Side-chain changes in a nanobody directed at a DUF5105 protein

The target is a DUF5105 domain-containing protein from Lachnospiraceae, with the sequence: MKKGKKPVLRKVGITALLLFSAFGLSACKPKYGKNETPVMTTAAANVEINMDFDQIHNDVVENMDPKDYPFVKSLNISGDNSTKMVTVTAEIMDNVSTEALNLFLKNLMENIANEAAIQDFRYTRSTDTEFGSFFKKYGVHYTITRGEETVEDVTVNPGDSFPFQG

The starting nanobody, numbered sequentially along its chain, is: QVKLEESGGGLVQAGGSLRLSCAASGSIGGIDYLGWFRQAPGKEREFVADIFTGTGIKYYADSVKGRFTIYRDNYKNTVYLQMNSLKPEDTAVYYCNAEFVSEDIDYWGQGTQVTVSS

Computed backbone of the complex, before any changes:
Amino acid sequence: MKKGKKPVLRKVGITALLLFSAFGLSACKPKYGKNETPVMTTAAANVEINMDFDQIHNDVVENMDPKDYPFVKSLNISGDNSTKMVTVTAEIMDNVSTEALNLFLKNLMENIANEAAIQDFRYTRSTDTEFGSFFKKYGVHYTITRGEETVEDVTVNPGDSFPFQG
Amino acid sequence: QVKLEESGGGLVQAGGSLRLSCAASGSIGGIDYLGWFRQAPGKEREFVADIFTGTGIKYYADSVKGRFTIYRDNYKNTVYLQMNSLKPEDTAVYYCNAEFVSEDIDYWGQGTQVTVSS
């Protein structure tokens, strides 16, 4: 019953027919738990999942080891689920090129979107050319400082492109 | 088409270690994420860990952080899951997964059983 593999995911009745397990009553399953063609229910599809931004911060900082970005002196990620805004603050050293800063910001936002998608499977994850879909729903306010000088102070609304991506 | 073949599962005592391997073959050049899910009896399949092939950055479920390590070989066709400090709660069938994000396509291995006894 749970034998399919492929592709065409199926059917009615959770344990049914040709390919993968599950039946027609199955809720829309997360990509990470999905084993068949989902049958969407209003409750499952419409559930709002609040992000745990402390966990996003910890996970992103772990993934983006400061040794890989030696010009970044500090980084903080927080957010507000009611306003749908992520807040990023980072302090950088002097003499950081625009190219290096933009690459850091690109990788940072990719990571934030990816960690959000781990908390809520309905978000897609980033690719080499697109940020994950978390940023279609949440905006970002990011502030970059160098000493006491603010170098960037940018708000990107949900669905808008980041300026460092071109 | 992508084929995924897992190995390395088995029986181990709590606190022990095990290493899973997944060999990917076929049209593997377009894979965005390569990694592992698991499914315990009576539970839904859950994410364990994977690697974003674009940057090499690794992602872990909270339940395995600090205990499991994912990595790829130099030829990038095999992904490994080193599992340390195993607990009975880690007992599950572990599935290798390859994801093509833009195509919304996932490929799955047949699974390898990991059983952790107390």

All structures and binding outcomes described here are computational predictions rather than measurements.

Consider first changing binder glutamate 99 to tryptophan, which leaves predicted binding about the same. In CDR3, Glu99 forms a salt bridge with target Arg125, whereas Trp99 lies against target Arg125 and Lys34 in a shifted pose. The new packing may offset the lost charge pair. The starting design remains the incumbent, the best design so far.

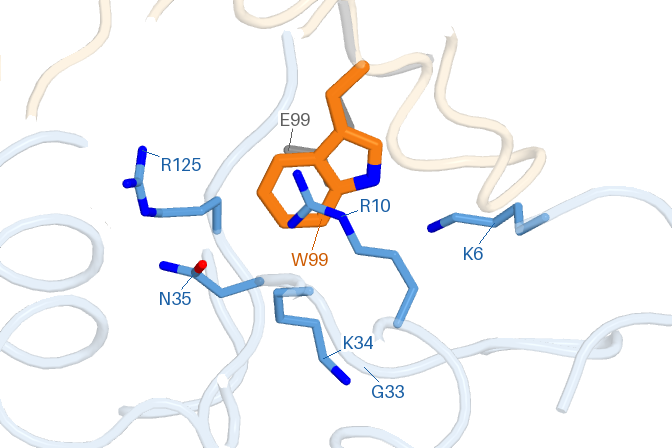
Glutamate 99 (gray) to tryptophan (orange) is shown near target Lys34 and Arg125 (blue), with the old binder laid onto the new pose. Dashes in these pictures mark polar contacts in a single prediction; the description keeps to bonds found in a majority of the models.

Against the incumbent, phenylalanine 52 to lysine gives equivalent predicted binding. Either side chain at this CDR2 position rests on target Thr127, and lysine adds a salt bridge to target Asp128. However, the binder shifts and its Asp62 stops packing against target Gln55. The change is set aside.

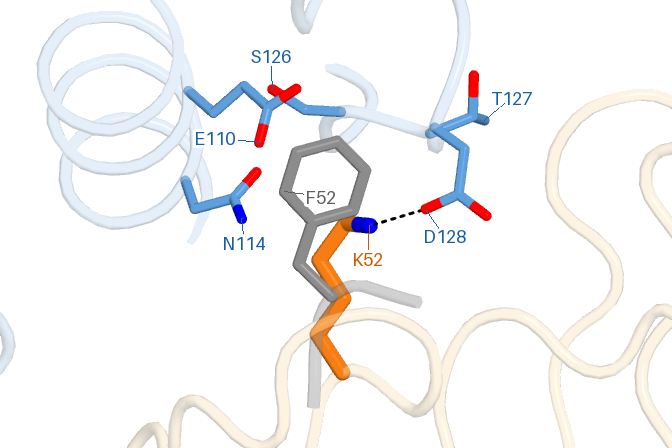
Phenylalanine 52 to lysine is shown beside target Thr127 and Asp128.

Once aspartate 32 to threonine and valine 101 to histidine are in the sequence, expected affinity is far lower. In the incumbent, Asp32 of CDR1 grazes target Thr127 and Val101 of CDR3 packs against it. The variant cannot be placed reliably on the target, and neither change can be blamed alone.

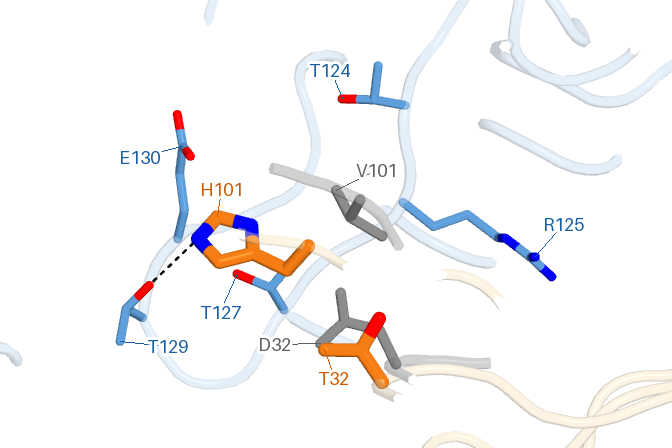
Aspartate 32 to threonine and valine 101 to histidine appear near target Arg125 and Thr127.

With lysine 58 changed to aspartate, modelled affinity falls sharply. Lys58 of CDR2 only brushes target Asn63, yet the variant has no dependable binding mode. Charge reversal may be responsible, since so slight a contact does not explain the loss.

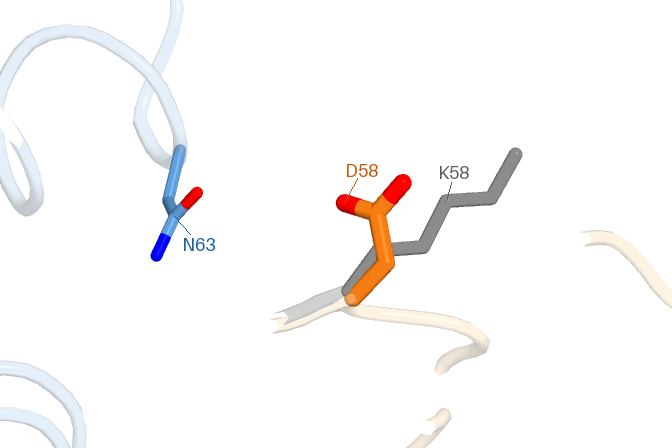
Lysine 58 to aspartate is shown by target Asn63, with the variant laid onto the earlier pose.

Consider tyrosine 59 to phenylalanine with aspartate 104 to proline, which together greatly worsen predicted binding. Tyr59 of CDR2 hydrogen-bonds to target Asn111 and Asn114 and lies against the helical target residues Asn114, Glu115 and Ile118. Asp104 of CDR3 has no stable contact. The variant's placement is uncertain, and either the missing hydroxyl or a loop constrained by proline could be the cause.

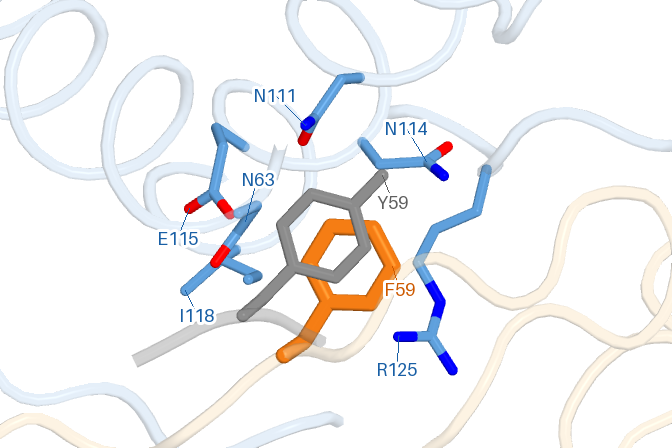
Tyrosine 59 to phenylalanine appears with target Asn111, Asn114, Glu115 and Ile118.

Compared with the incumbent, isoleucine 57 to phenylalanine gives far stronger predicted binding. Ile57 of CDR2 packs only against target Asn63, while the ring also reaches target Asn107 and Asn111. As the pose adjusts, the backbone of binder Lys58 gains a hydrogen bond to target Asn63, although binder Asp62 loses its packing against target Gln55. A broad, flat ring plausibly covers these asparagines better than a branched chain does. This variant becomes the incumbent.

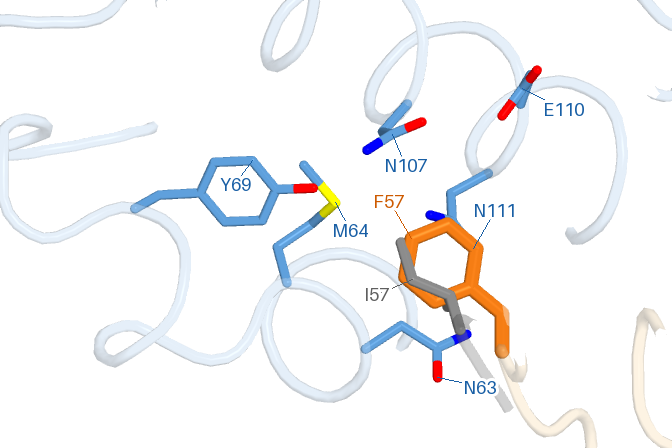
Isoleucine 57 to phenylalanine is shown among target Asn63, Asn107 and Asn111.

Once phenylalanine 52 to lysine is added to this design, computed affinity is higher. As before, lysine keeps the contact with target Thr127 and pairs with target Asp128. The same change was neutral earlier, which suggests that the salt bridge pays off in the seating that binder Phe57 provides. Lys52 is carried forward.

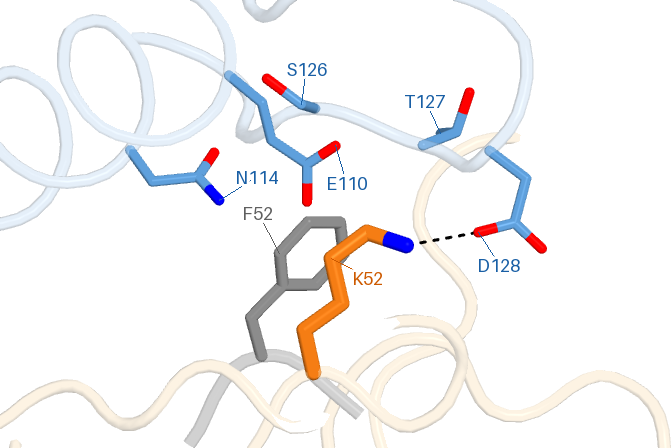
Phenylalanine 52 to lysine appears with target Glu110, Thr127 and Asp128.

With aspartate 50 changed to serine, predicted affinity drops steeply. Asp50 of CDR2 forms a salt bridge with target Arg125, which a neutral serine cannot do. No reliable complex emerges, so this charge pair probably anchors the binder.

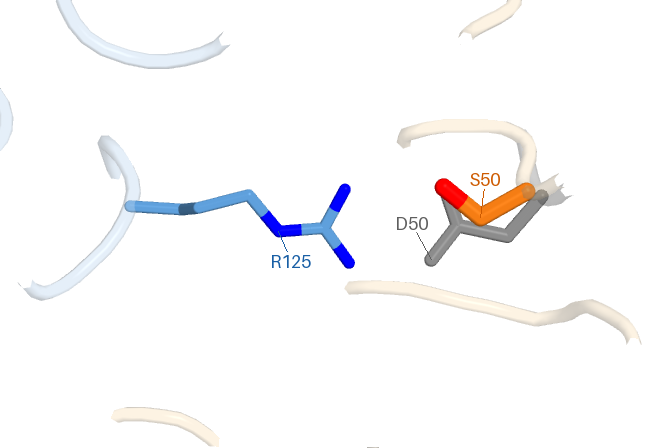
Aspartate 50 to serine is shown by target Arg125, with the variant laid onto the earlier pose.

Consider threonine 53 to serine with glutamate 99 to tryptophan, which together improve modelled binding. In CDR2, Thr53 has no lasting contact, while Ser53 lightly touches target Asp128. Binder Glu99, here paired with target Lys6 and Arg125, gives way to a ring that packs against Arg125, and binder Lys65 gains packing against target Asp59. Aromatic faces often suit arginine, but tryptophan alone was neutral in the starting design, so the credit cannot be assigned. Both changes enter the incumbent.

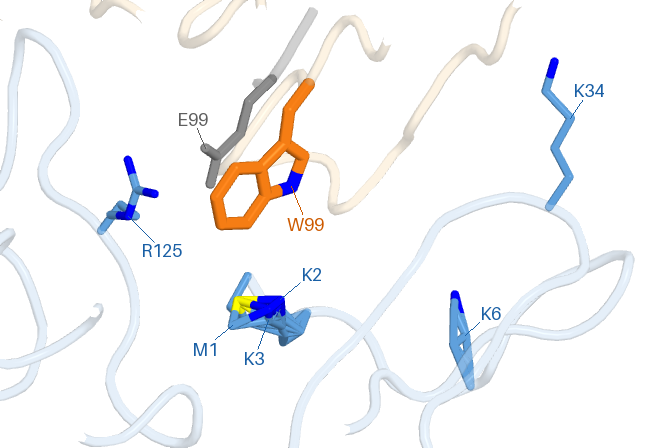
Glutamate 99 to tryptophan appears near target Lys6 and Arg125.

Set against the new incumbent, serine 53 to arginine is predicted to bind about equally well. Arg53 finds no steady partner, although binder Lys52 gains a salt bridge to target Glu110 in the shifted pose. Position 53 appears peripheral, and serine stays.

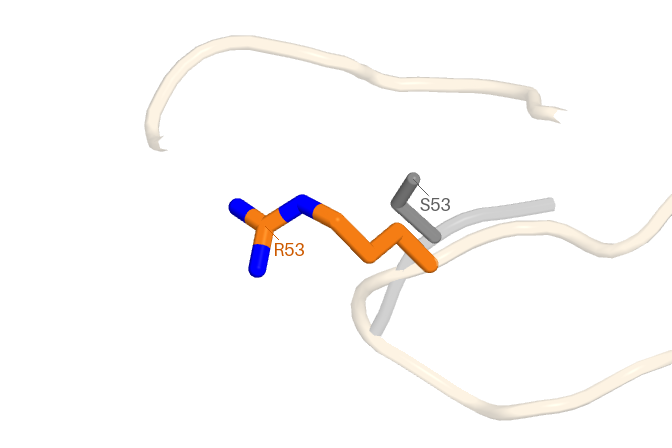
Serine 53 to arginine is shown with no target residue close enough to draw.

Once lysine 52 to tryptophan and valine 101 to isoleucine are in place, expected affinity is much lower. Both original residues rest on target Thr127, and Lys52 also pairs with target Asp128. The variant has no trustworthy pose. Lost charge or crowding around Thr127 could explain this, but the changes are not separated.

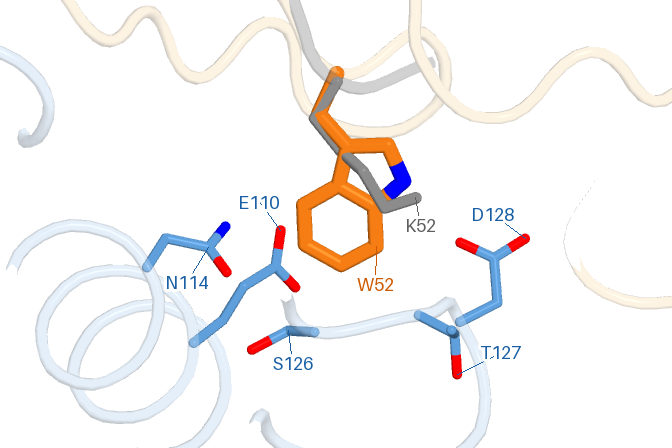
Lysine 52 to tryptophan is shown by target Thr127 and Asp128, with the variant laid onto the earlier pose.

With lysine 58 changed to glutamine, computed affinity falls heavily. Lys58 bonds to target Asn63 through its backbone, which glutamine could also do, yet the variant cannot be positioned with confidence. Taken with the aspartate result, this suggests a need for positive charge that the contacts do not reveal.

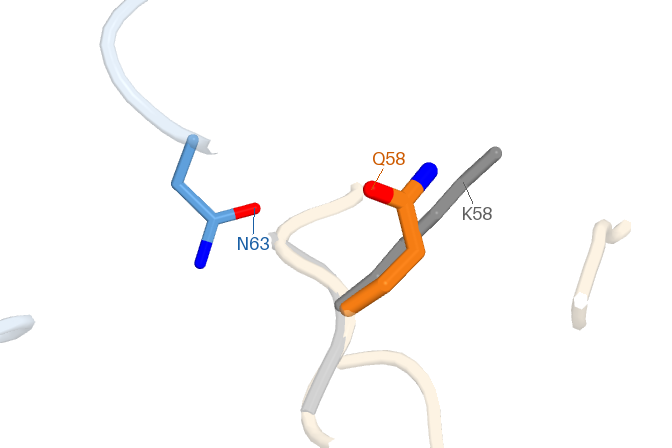
Lysine 58 to glutamine is shown by target Asn63, with the variant laid onto the earlier pose.

Consider lysine 58 to arginine, which leaves predicted binding essentially unchanged. The backbone hydrogen bond to target Asn63 survives. Binder Asp50 gains a salt bridge to target Arg10, while binder Phe47 loses contact with target Phe121. Tolerance of arginine supports the inference about charge, and the incumbent keeps lysine.

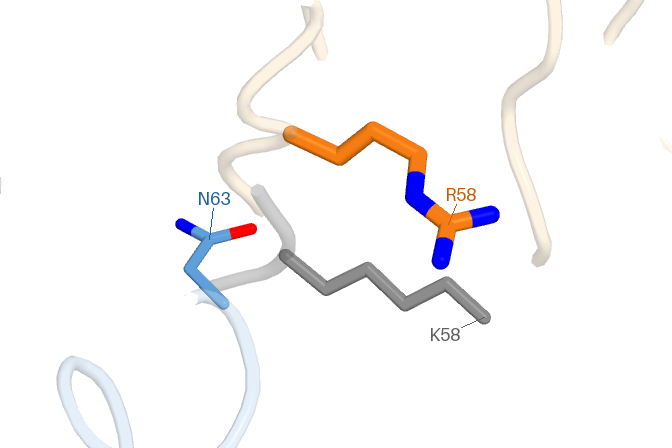
Lysine 58 to arginine appears beside target Asn63.

Relative to the incumbent, tyrosine 59 to histidine gives far weaker modelled binding. Histidine still lies against target Asn114, Glu115 and Ile118, but the hydrogen bonds to target Asn111 and Asn114 disappear, and binder Phe57 slips off target Met64. The shorter side chain probably cannot reach where the tyrosine hydroxyl does, a reading consistent with the earlier Phe59 variant, which also lacks that group.

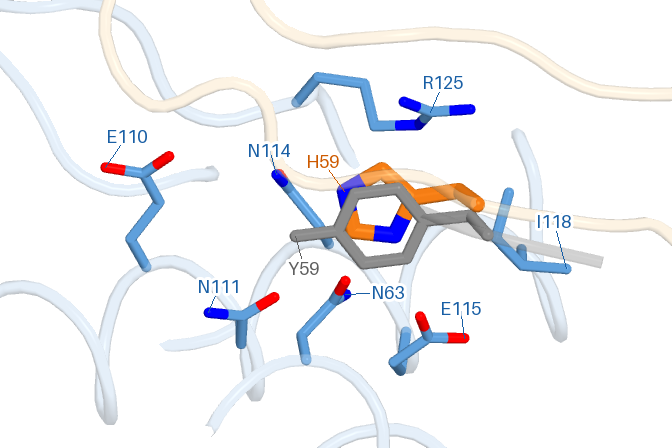
Tyrosine 59 to histidine is shown with target Asn111, Asn114, Glu115 and Ile118.

Once tyrosine 107 to tryptophan is in the sequence, expected affinity is about the same. Neither residue at this CDR3 position engages the target steadily, and binder Lys65 loses its packing against target Asp59 at no evident cost. Tyrosine is retained.

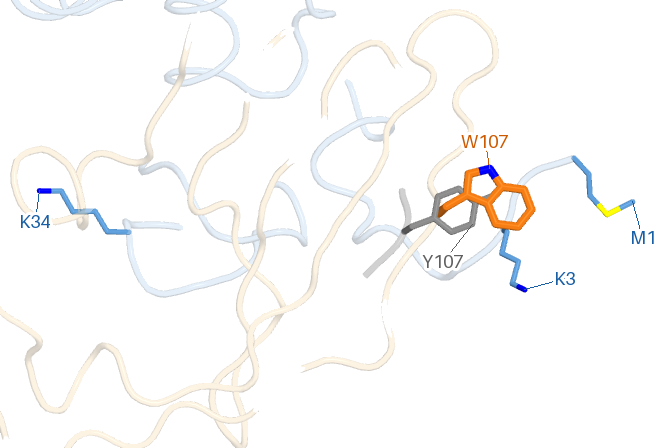
Tyrosine 107 to tryptophan appears with target Met1, Lys3 and Lys34.

With phenylalanine 57 to arginine and aspartate 106 to glutamate introduced, predicted affinity falls a long way. Arg57 keeps contact with target Asn63 and Asn111 and hydrogen-bonds to target Tyr69 and Asn107, but gives up the ring's packing against target Met64, Asn107 and Glu110. Binder Thr55 also loses its hydrogen bond to target Glu110. In CDR3, Asp106 rests on target Tyr32, which Glu106 only skims. The new hydrogen bonds apparently fail to repay these losses, though either change could dominate.

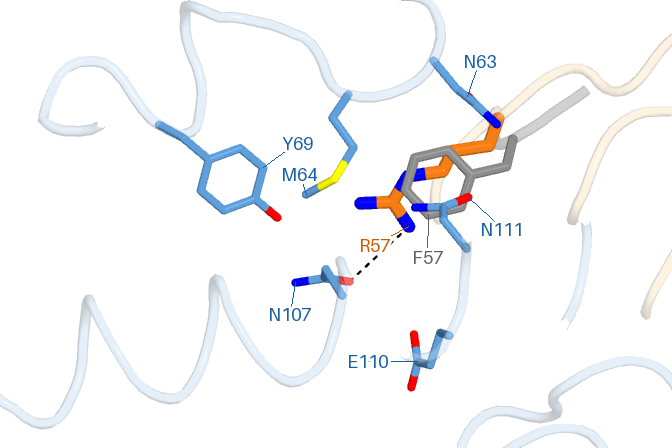
Phenylalanine 57 to arginine is shown among target Asn63, Met64, Tyr69 and Asn107.

The best design overall carries Lys52, Ser53, Phe57 and Trp99. Its interface is modelled with confidence, and it is predicted to bind far better than the starting nanobody. Its sequence is: QVKLEESGGGLVQAGGSLRLSCAASGSIGGIDYLGWFRQAPGKEREFVADIKSGTGFKYYADSVKGRFTIYRDNYKNTVYLQMNSLKPEDTAVYYCNAWFVSEDIDYWGQGTQVTVSS

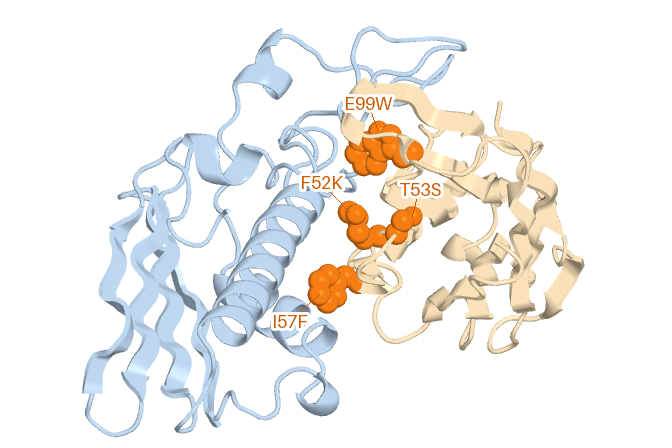
The whole final complex shows the target in pale blue, the binder in pale orange and the changed side chains as orange spheres.

The predictions favor an interface carried chiefly by CDR2. Against the target's helices, they favor an aromatic ring at binder position 57, spread over target Asn63, Met64, Asn107, Glu110 and Asn111, and a tyrosine at 59 that hydrogen-bonds to target Asn111 and Asn114. Against the target's loop, they favor complementary charges: aspartate at binder position 50 for target Arg125 and, once Phe57 is present, lysine at 52 for target Asp128. Binder position 58 appears to need lysine or arginine. Tryptophan at 99 is favored in company with serine at 53, while positions 53 and 107 accept the larger residues tried without gain.

The computed results argue against removing the charge at binder position 50 or 58, or the hydroxyl at 59. They also caution against tryptophan at 52, arginine at 57 and larger replacements for Val101, although each of these appears only alongside another change.